Q: The target is the OTU domain of ubiquitin thioesterase OTU1 from Saccharomyces cerevisiae.

Target sequence: LSVHPVLDDNSCLFHAIAYGIFKQDSVRDLREMVSKEVLNNPVKFNDAILDKPNKDYAQWILKMESWGGAIEIGIISDALAVAIYVVDIDAVKIEKFNEDKFDNYILILFNGIHYDSLTMN

Starting minibinder: SRTRRRNRIASEIVFFFHIIVMRRLEAAGLGRDPDARAELRRRLERAARQADDEVAVVRRDNRERLARAQDPEERRELEELLEILA

Predicted starting complex, target first:
């Protein structure tokens, strides 16, 4: 495994995913994709799932200071047809998104607060 | 196939976790502590099952990796991993 460090800011999840899929930065586009998917699917992304009102969440994830997590990973994985493996070195566990659904995949590294991209050698 | 992909992912991730956690244990003076090593084994077995659900495949793949490895530090780390998973 090889670690590709990404910018250590509040958008690091999106940096890591963008590098893994596109080899370039696309934070704004990914945040917009997530926001639209949340807004357009309020039954799936209801207040109980989001732990806040659907519309508030969709606006909140557009802000550059907002940290992305599992909801964002799942949305991006579905939308881009890429399985995502989160290698959590803090908890020493793996979280998988759509691993049975898509042949293309990326790995991202999580250390408890920061995301980087990972690549298989 | 997806099974072969998962086996590769599981083997690489388990080795990666071993390095990370062993580095932490050694920094804390616990690298040889039997309780800490038993906990590491449990975490590595859990990670293997999460990735591919077959610990035996993870052991086999890392034995093959050891057989090919040239770097002395990588070889020692693989030997330690295989001892923990033994």
């Amino acid at each position: 495994l090889s670690v590709h460090p990404v910018l250590d800011d509040n958008s690091c999840l999106f940096h890591a995913i963008a590098y893994g899929i596109f080899k370039q930065d696309s934070v704004r586009d990914l945040r917009e994709m997530v926001s639209k998917e949340v807004l357009n699917n309020p039954v799936k992304f209801n207040d109980a799932i989001l732990d806040k009102p659907n519309k508030d969440y969709a606006q909140w994830i557009l802000k550059m200071e907002s940290w992305g997590g599992a909801i964002e990973i799942g949305i991006i994985s579905d939308a881009l047809a890429v399985a995502i493996y989160v290698v959590d070195i803090d908890a020493v566990k793996i979280e998988k998104f759509n691993e049975d659904k898509f042949d293309n995949y990326i790995l991202i590294l999580f250390n408890g607060i920061h995301y980087d991209s990972l690549t298989m050698n | 196939s997806r099974t072969r992909r998962r086996n590769r992912i599981a083997s690489e991730i388990v080795f990666f976790f071993h390095i990370i956690v062993m580095r932490r244990l050694e920094a804390a003076g616990l690298g040889r502590d039997p309780d800490a090593r038993a906990e590491l084994r449990r975490r590595l077995e859990r990670a293997a099952r999460q990735a591919d659900d077959e610990v035996a495949v993870v052991r086999r793949d890392n034995r093959e990796r050891l057989a090919r490895a040239q770097d002395p530090e990588e070889r020692r780390e693989l030997e330690e991993l295989l001892e923990i998973l033994a």

A: Every structure, and every gain, loss or tie described here, is computed rather than measured.

Q: The first trial is I9A+I20L+A47L. Binder Ile9 rests on target Tyr85 and Tyr105, Ile20 meets target Ile89, and Ala47 grazes target Ile94. Would ordering this give me a better binder?

A: No, a far worse one is predicted, with no reliable placement on the target. Alanine may be too small to cover the two tyrosines, though any of the swaps could be responsible.

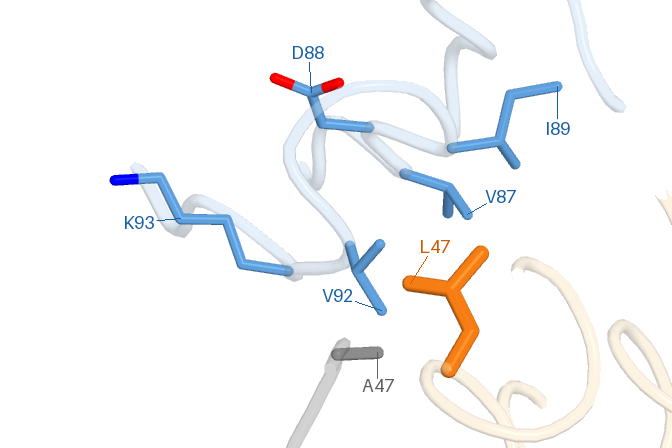
A47L near target Val87, Ile89 and Val92, with the old binder overlaid on the new pose, the old side chain gray, the new one orange and target residues blue. Each close-up shows one of several predicted models, with close polar atoms joined by dashes; the discussion ignores those that don't recur across predictions.

Q: Binder Arg43 lies against target Val92, and Ala47 grazes target Ile94. Does R43Q+A47V make the starting design better or worse?

A: Better, by prediction, so it becomes the running best. Gln43 keeps the contact, and Val47 reaches target Val92 and Ile94, while binder Phe17 leaves Ile94. Valine's extra carbons plausibly suit this nonpolar strand surface, but neither swap is tested alone.

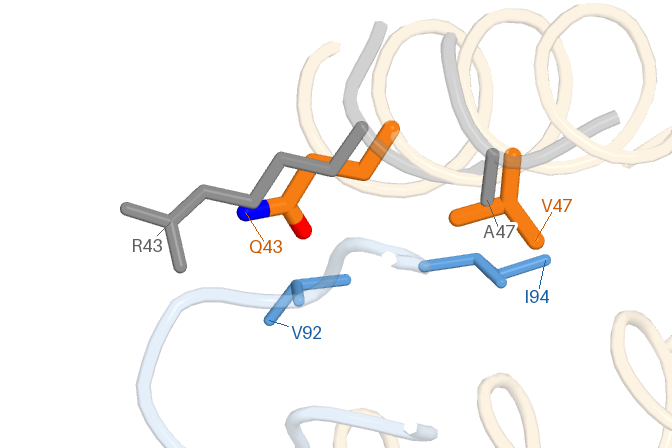
A47V and R43Q with target Val92 and Ile94.

Q: Would R6K+R8I+D52Y mature affinity? Binder Arg6 bonds to target Glu99 and Asp100, Arg8 meets target Met120 and Asn121, and Asp52 pairs with target Lys96.

A: No, predicted affinity erodes. Lys6 keeps a salt bridge to target Asp100, but Ile8 hardly reaches Met120 and Tyr52 has no stable partner. Losing the Lys96 charge pair and a backbone hydrogen bond to Asn121 may be the cost.

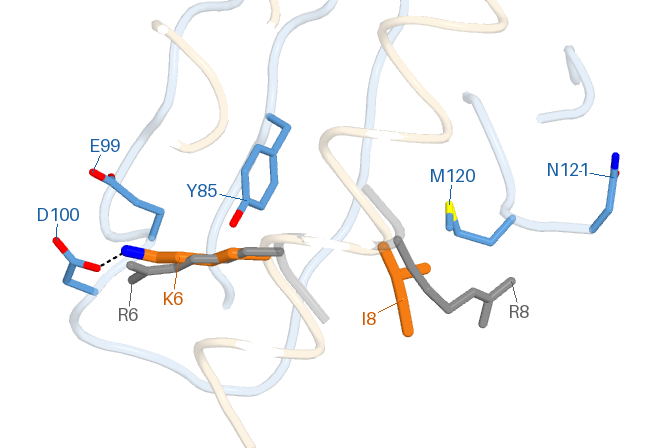
R6K and R8I with target Glu99, Asp100, Met120 and Asn121.

Q: Binder Phe17 spreads over target Val87, Asp88, Ile89, Val92 and Lys93, while binder Glu54 has no lasting contact. Would F17L+E54S give me a better binder?

A: Yes, a better one is predicted, and both swaps carry forward. Leu17 touches just target Val87 and Ile89, and binder Phe16 trades target Ile89 for Leu118. A smaller neighbor may let that ring settle differently, although Ser54 could also contribute.

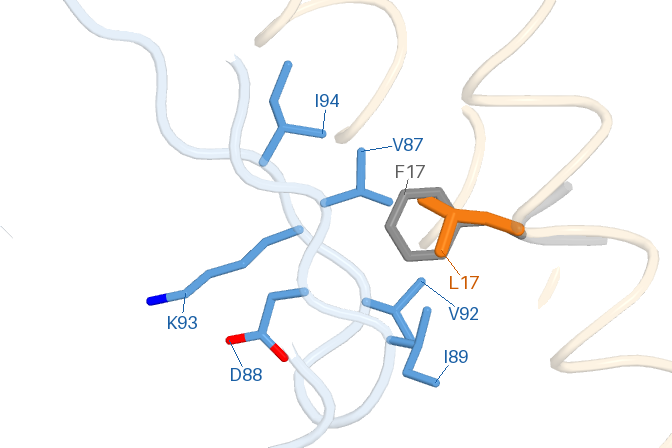
F17L with target Val87, Ile89, Val92 and Lys93.

Q: Binder Phe16 sits among target Leu1, Val3, Val87, Leu109 and Leu118, and Gln43 touches target Val92. Is F16L+Q43F better or worse?

A: Far worse in the prediction, which finds no convincing bound arrangement. Leucine probably cannot span the broad hydrophobic patch that the ring covers, but the added bulk at 43 is also suspect.

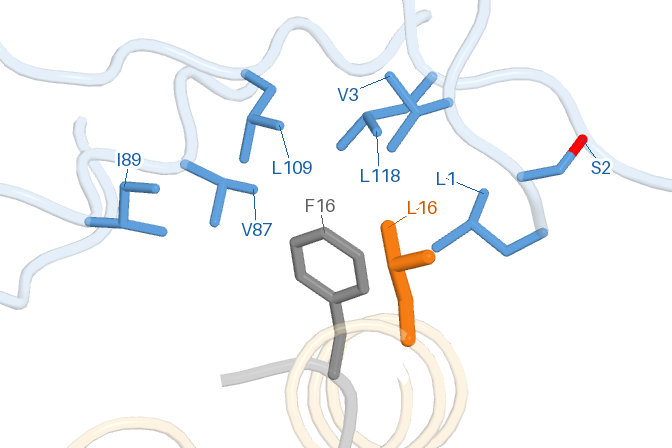
F16L with target Leu1, Val3, Val87, Leu109 and Leu118.

Q: Binder Arg46 hydrogen-bonds to the backbone of target Val92, which binder Val47 also touches. Would R46F+V47D count as affinity-maturing?

A: No, modelled affinity falls. Phe46 finds no steady partner, Asp47 lies against target Lys93 and Ile94, and binder Gln50 loses its hold on Ile94. A carboxylate is likely a poor match for that nonpolar side chain, and phenylalanine cannot replace arginine's hydrogen bond.

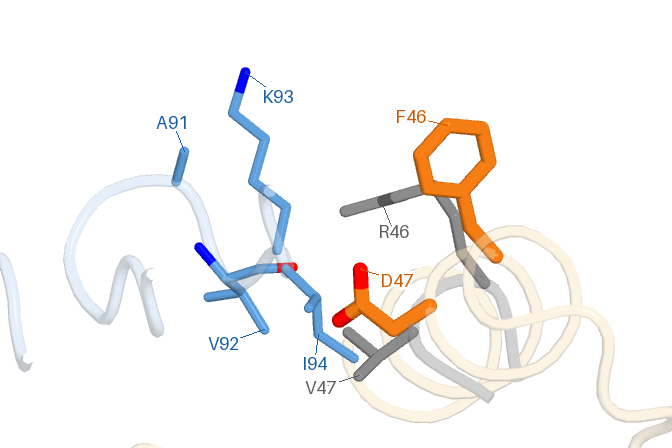
V47D and R46F with target Val92, Lys93 and Ile94.

Q: Binder Ile9 covers target Tyr85 and Tyr105, and Val21 meets target Val92. Would I get a better binder with I9W+V21M?

A: No, probably a worse one, as modelled. Met21 keeps its contact and Trp9 adds target Ile94, Leu107 and Met120, but binder Arg2 and Arg5 lose bonds to the target's acidic loop, even as binder Arg4 gains some. The bulky indole may nudge the start of the first helix aside.

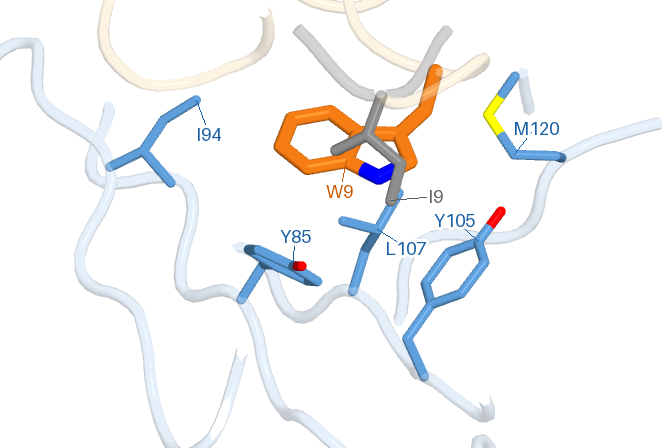
I9W with target Tyr85, Ile94, Tyr105, Leu107 and Met120.

Q: Binder Glu12 touches target Leu1 and Met120. Binder Gln50 lies along target Lys93 and Ile94, hydrogen-bonding to the latter's backbone and to Lys96. Does E12K+Q50D help or hurt?

A: It probably hurts predicted binding. Lys12 trades target Leu1 for Asn121, Asp50 keeps only its backbone bond to Lys96, and binder Asp52 loses its salt bridge. Aspartate may be too short to reach the strand as glutamine does.

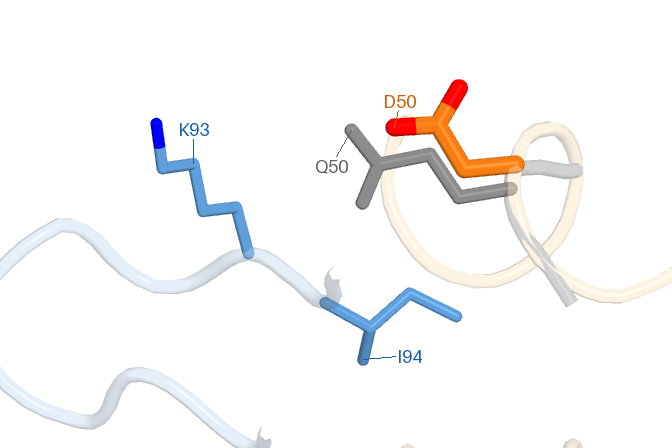
Q50D with target Lys93 and Ile94.

Q: Q50I+D52E replaces that same binder glutamine, along with Asp52, the partner of target Lys96. Does it mature affinity?

A: No, computed affinity declines. Ile50 touches target Ile94 and Lys96, but its side chain cannot hydrogen-bond, and Glu52 holds no stable contact. Binder Ile13 also leaves target Ile94 and Leu107. Keeping the charge at 52 does not preserve the salt bridge here, perhaps because geometry matters too.

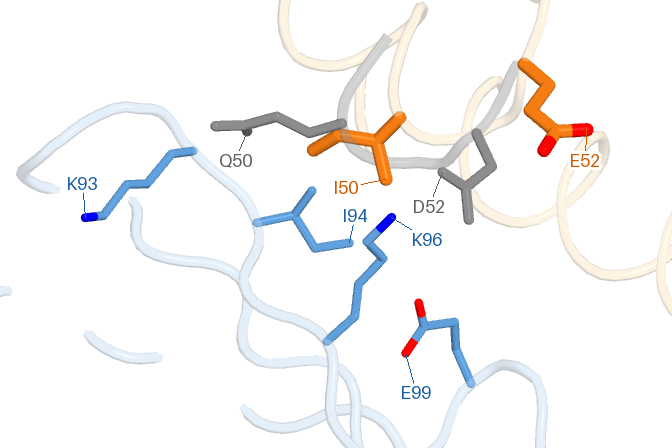
Q50I and D52E with target Lys93, Ile94, Lys96 and Glu99.

Q: Binder Val47 and Gln50 together cover target Val92 through Ile94. Would ordering V47Y+Q50I improve on the running best?

A: No, it is predicted to be far worse, and no dependable complex emerges. Tyrosine may crowd the strand just as isoleucine removes a hydrogen bond to it.

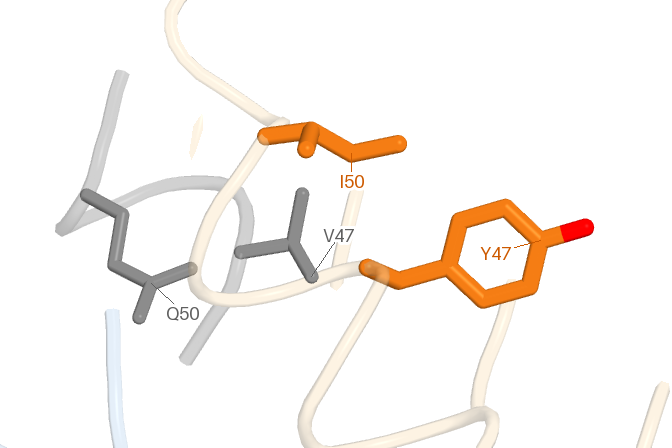
Q50I and V47Y, with the old binder overlaid on the new pose.

Q: Binder Arg6 pairs with target Asp100, Ile9 covers the two target tyrosines, and Phe16 fills the hydrophobic patch. Is R6H+I9F+F16I better or worse?

A: Far worse, by prediction. His6 moves to target Tyr105 and Met120, and Phe9 adds target Leu107, but Ile16 retains only target Leu1. As with leucine at 16, this suggests the patch needs a broad ring, though neither trial isolates that position.

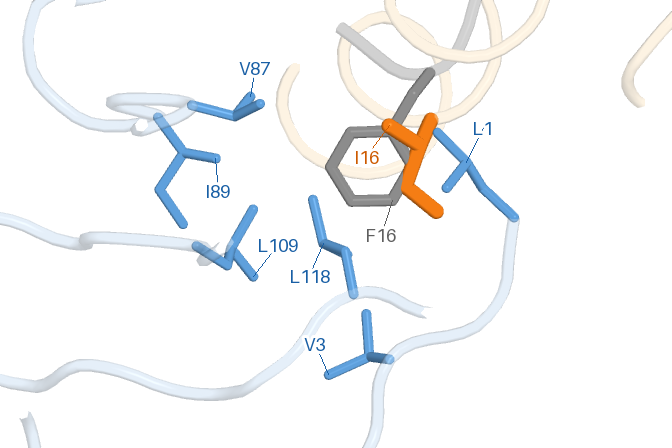
F16I with target Leu1, Val3, Val87, Leu109 and Leu118.

Q: Binder Ser11 has no steady contact, Leu17 meets target Val87 and Ile89, and Arg46 bonds to target Val92. Is S11A+L17F+R46I affinity-maturing?

A: No, predicted affinity stays flat, and the running best stands. Ala11 remains free, Phe17 adds target Val92, and Ile46 only brushes it. Apparently either hydrophobic residue can serve at 17, and the Arg46 bond is dispensable in this combination.

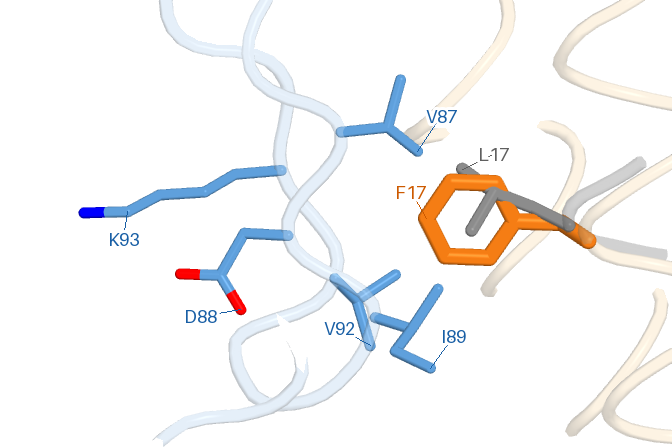
L17F with target Val87, Ile89 and Val92.

Q: Binder Arg8 leans on target Met120, and Asp52 pairs with target Lys96 near the like charges of Glu99 and Asp100. Would R8V+D52Q give me a better binder?

A: No, a far worse one is expected, with no trustworthy docking. Valine's shorter reach and glutamine's missing charge could both matter, echoing the earlier loss when these two positions change together.

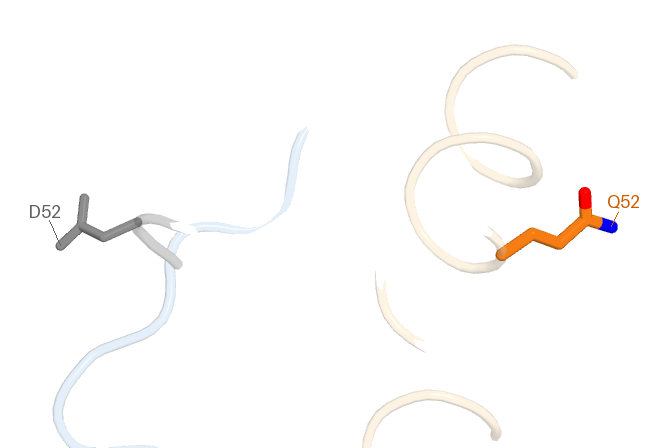
D52Q, with the old binder overlaid on the new pose.

Q: Binder Ile9 touches target Tyr85 and Tyr105, Ile20 target Ile89, and Val47 target Val92. Does I9F+I20Y+V47M come out better or worse?

A: Neither; predicted binding stays comparable. All three keep their partners, with Phe9 adding target Leu107 and Met120, and Met47 adding target Lys93 and Ile94. However, the binder shifts, and its Arg2 and Arg5 lose bonds to the acidic loop, which may offset the extra packing.

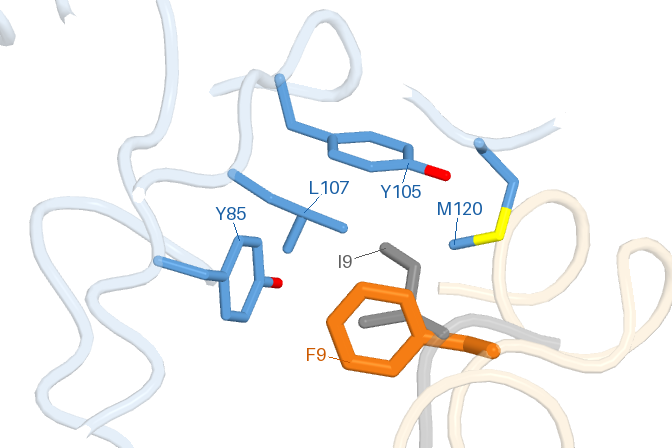
I9F with target Tyr85, Tyr105, Leu107 and Met120.

Q: Binder Arg5 hydrogen-bonds to the backbone of target Glu99, Phe102 and Asp103, and Gln50 to that of target Ile94. Would R5I+Q50E mature affinity?

A: No, computed affinity holds level. Ile5 touches only target Tyr105, while Glu50 preserves the bonds to target Ile94 and Lys96. Glutamate matches glutamine's length, and new loop contacts from binder Arg6 may make up for Arg5.

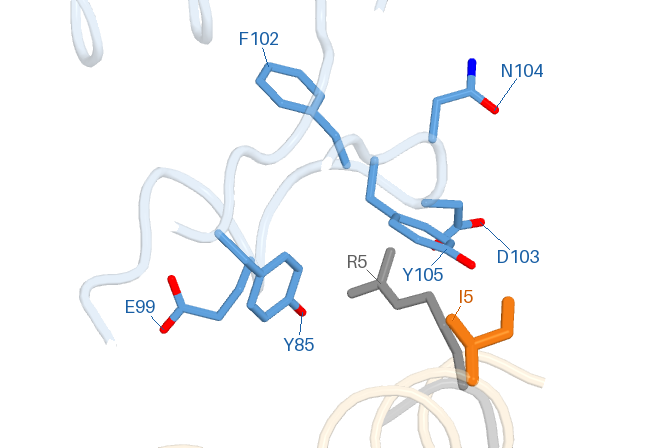
R5I with target Glu99, Phe102, Asp103 and Tyr105.

Q: Binder Val21 meets target Val92, while binder Ile19 and Val57 have no regular target partners. Would I19R+V21A+V57T be a better binder to order?

A: No, an equivalent one is predicted, so the running best stays. Arg19 skims target Leu1, and Ala21 and Thr57 make no steady contact. Binder Leu17 picks up target Val92, possibly covering for the smaller residue at 21.

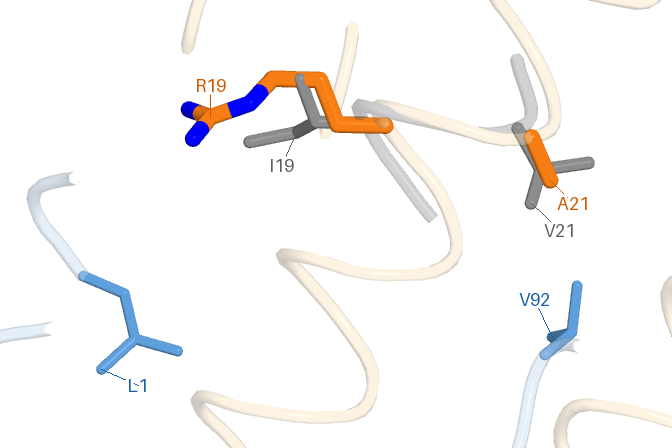
V21A and I19R with target Leu1 and Val92.

Q: Binder Glu12 touches target Leu1 and Met120, Leu17 meets target Val87 and Ile89, and Ala51 grazes target Ile94 and Lys96. Is E12L+L17F+A51F better or worse?

A: Far worse, as modelled, with no well-defined binding position. Since Phe17 is tolerated elsewhere, the likelier causes are losing glutamate at 12 or forcing a ring into alanine's space at 51.

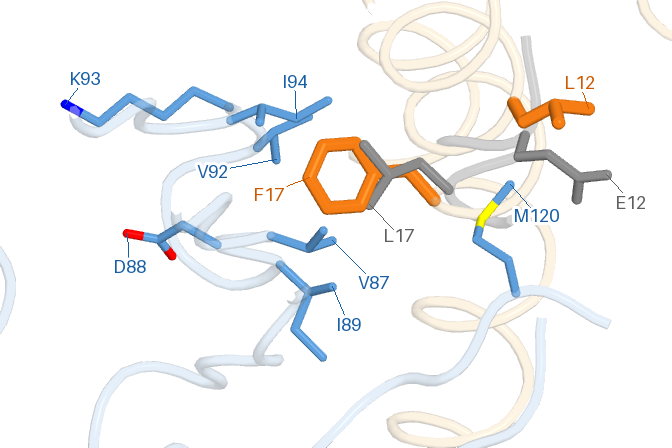
L17F and E12L with target Val87, Ile89, Val92 and Met120.

Q: E12W+I20W enlarges the binder residues lying against target Leu1, Met120 and Ile89. Does that mature affinity?

A: No, predicted affinity drops sharply, and the binder has no reliable placement. Two tryptophans on one helix face may be too bulky to seat, although tyrosine at 20 is accommodated in an earlier trial.

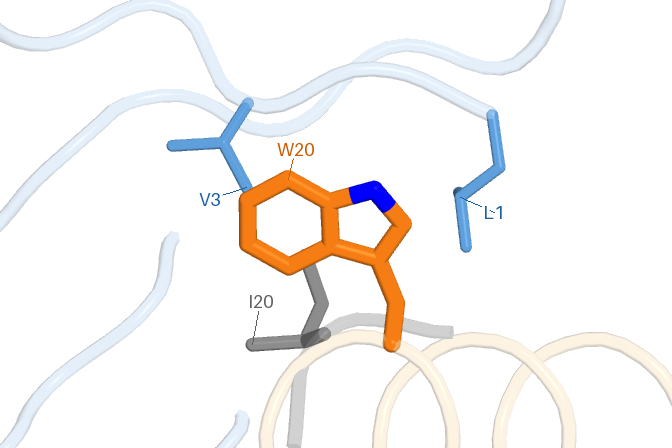
I20W with target Leu1 and Val3, the old binder overlaid on the new pose.

Q: Binder Arg4, Val58 and Gln70 make no steady contact with the target. Would R4E+V58I+Q70T give me a better binder?

A: Yes, a better one is predicted, and it becomes the running best. The new residues have no steady target partners either, so the contacts do not explain the gain.

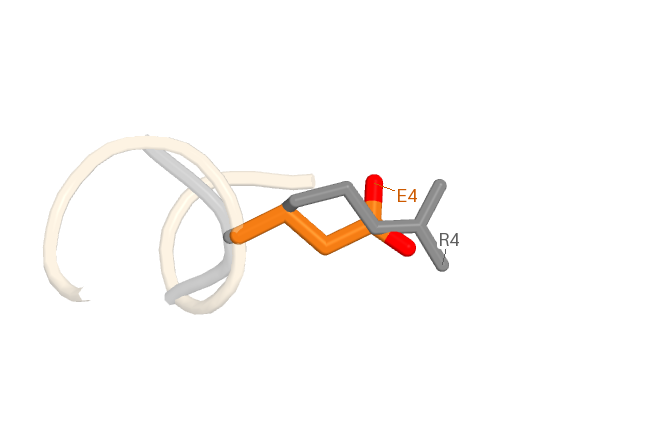
The binder's R4E swap in close-up.

Q: Which design is best overall, and what does this target want?

A: The best carries R4E+F17L+R43Q+A47V+E54S+V58I+Q70T. It is predicted to bind far better than the start, with a confidently modelled interface.

Its sequence: SRTERRNRIASEIVFFLHIIVMRRLEAAGLGRDPDARAELRRQLERVARQADDSVAVIRRDNRERLARATDPEERRELEELLEILA

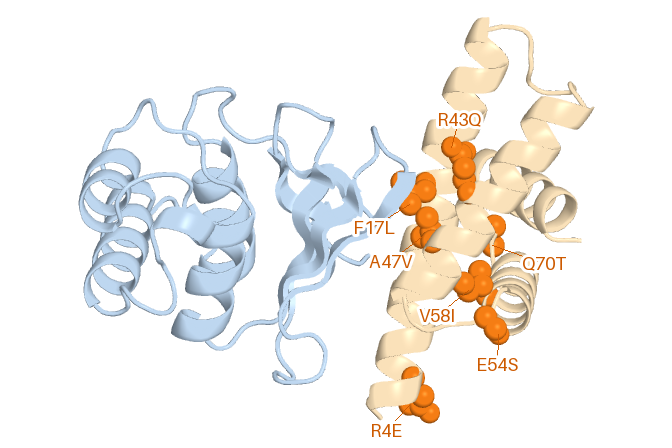
The whole final complex, with the target pale blue, the binder pale orange and side chains that differ from the start as orange spheres.

A: The predictions favor a hydrophobic helix face across the target's strands. Binder Phe16 covers the patch around target Val3 and Leu109, supported by medium-sized nonpolar residues at binder positions 9, 13, 17 and 20. On the binder's second helix, they favor valine at 47 beside target Val92 and a polar side chain of glutamine's length at 50 for the backbone of target Ile94. Just beyond, binder Asp52 pairs with target Lys96.

Binder Arg8 and Glu12 flank target Met120 and appear worth keeping. Binder Arg2 and Arg5 engage the acidic loop from target Glu99 to Asp103, though Arg5 can be replaced in at least one combination.

The predictions disfavor designs that shrink Phe16, replace Asp52, put aspartate or tyrosine at 47, or load the contact face with tryptophan. Because every trial combines swaps, these preferences for individual positions remain inferences.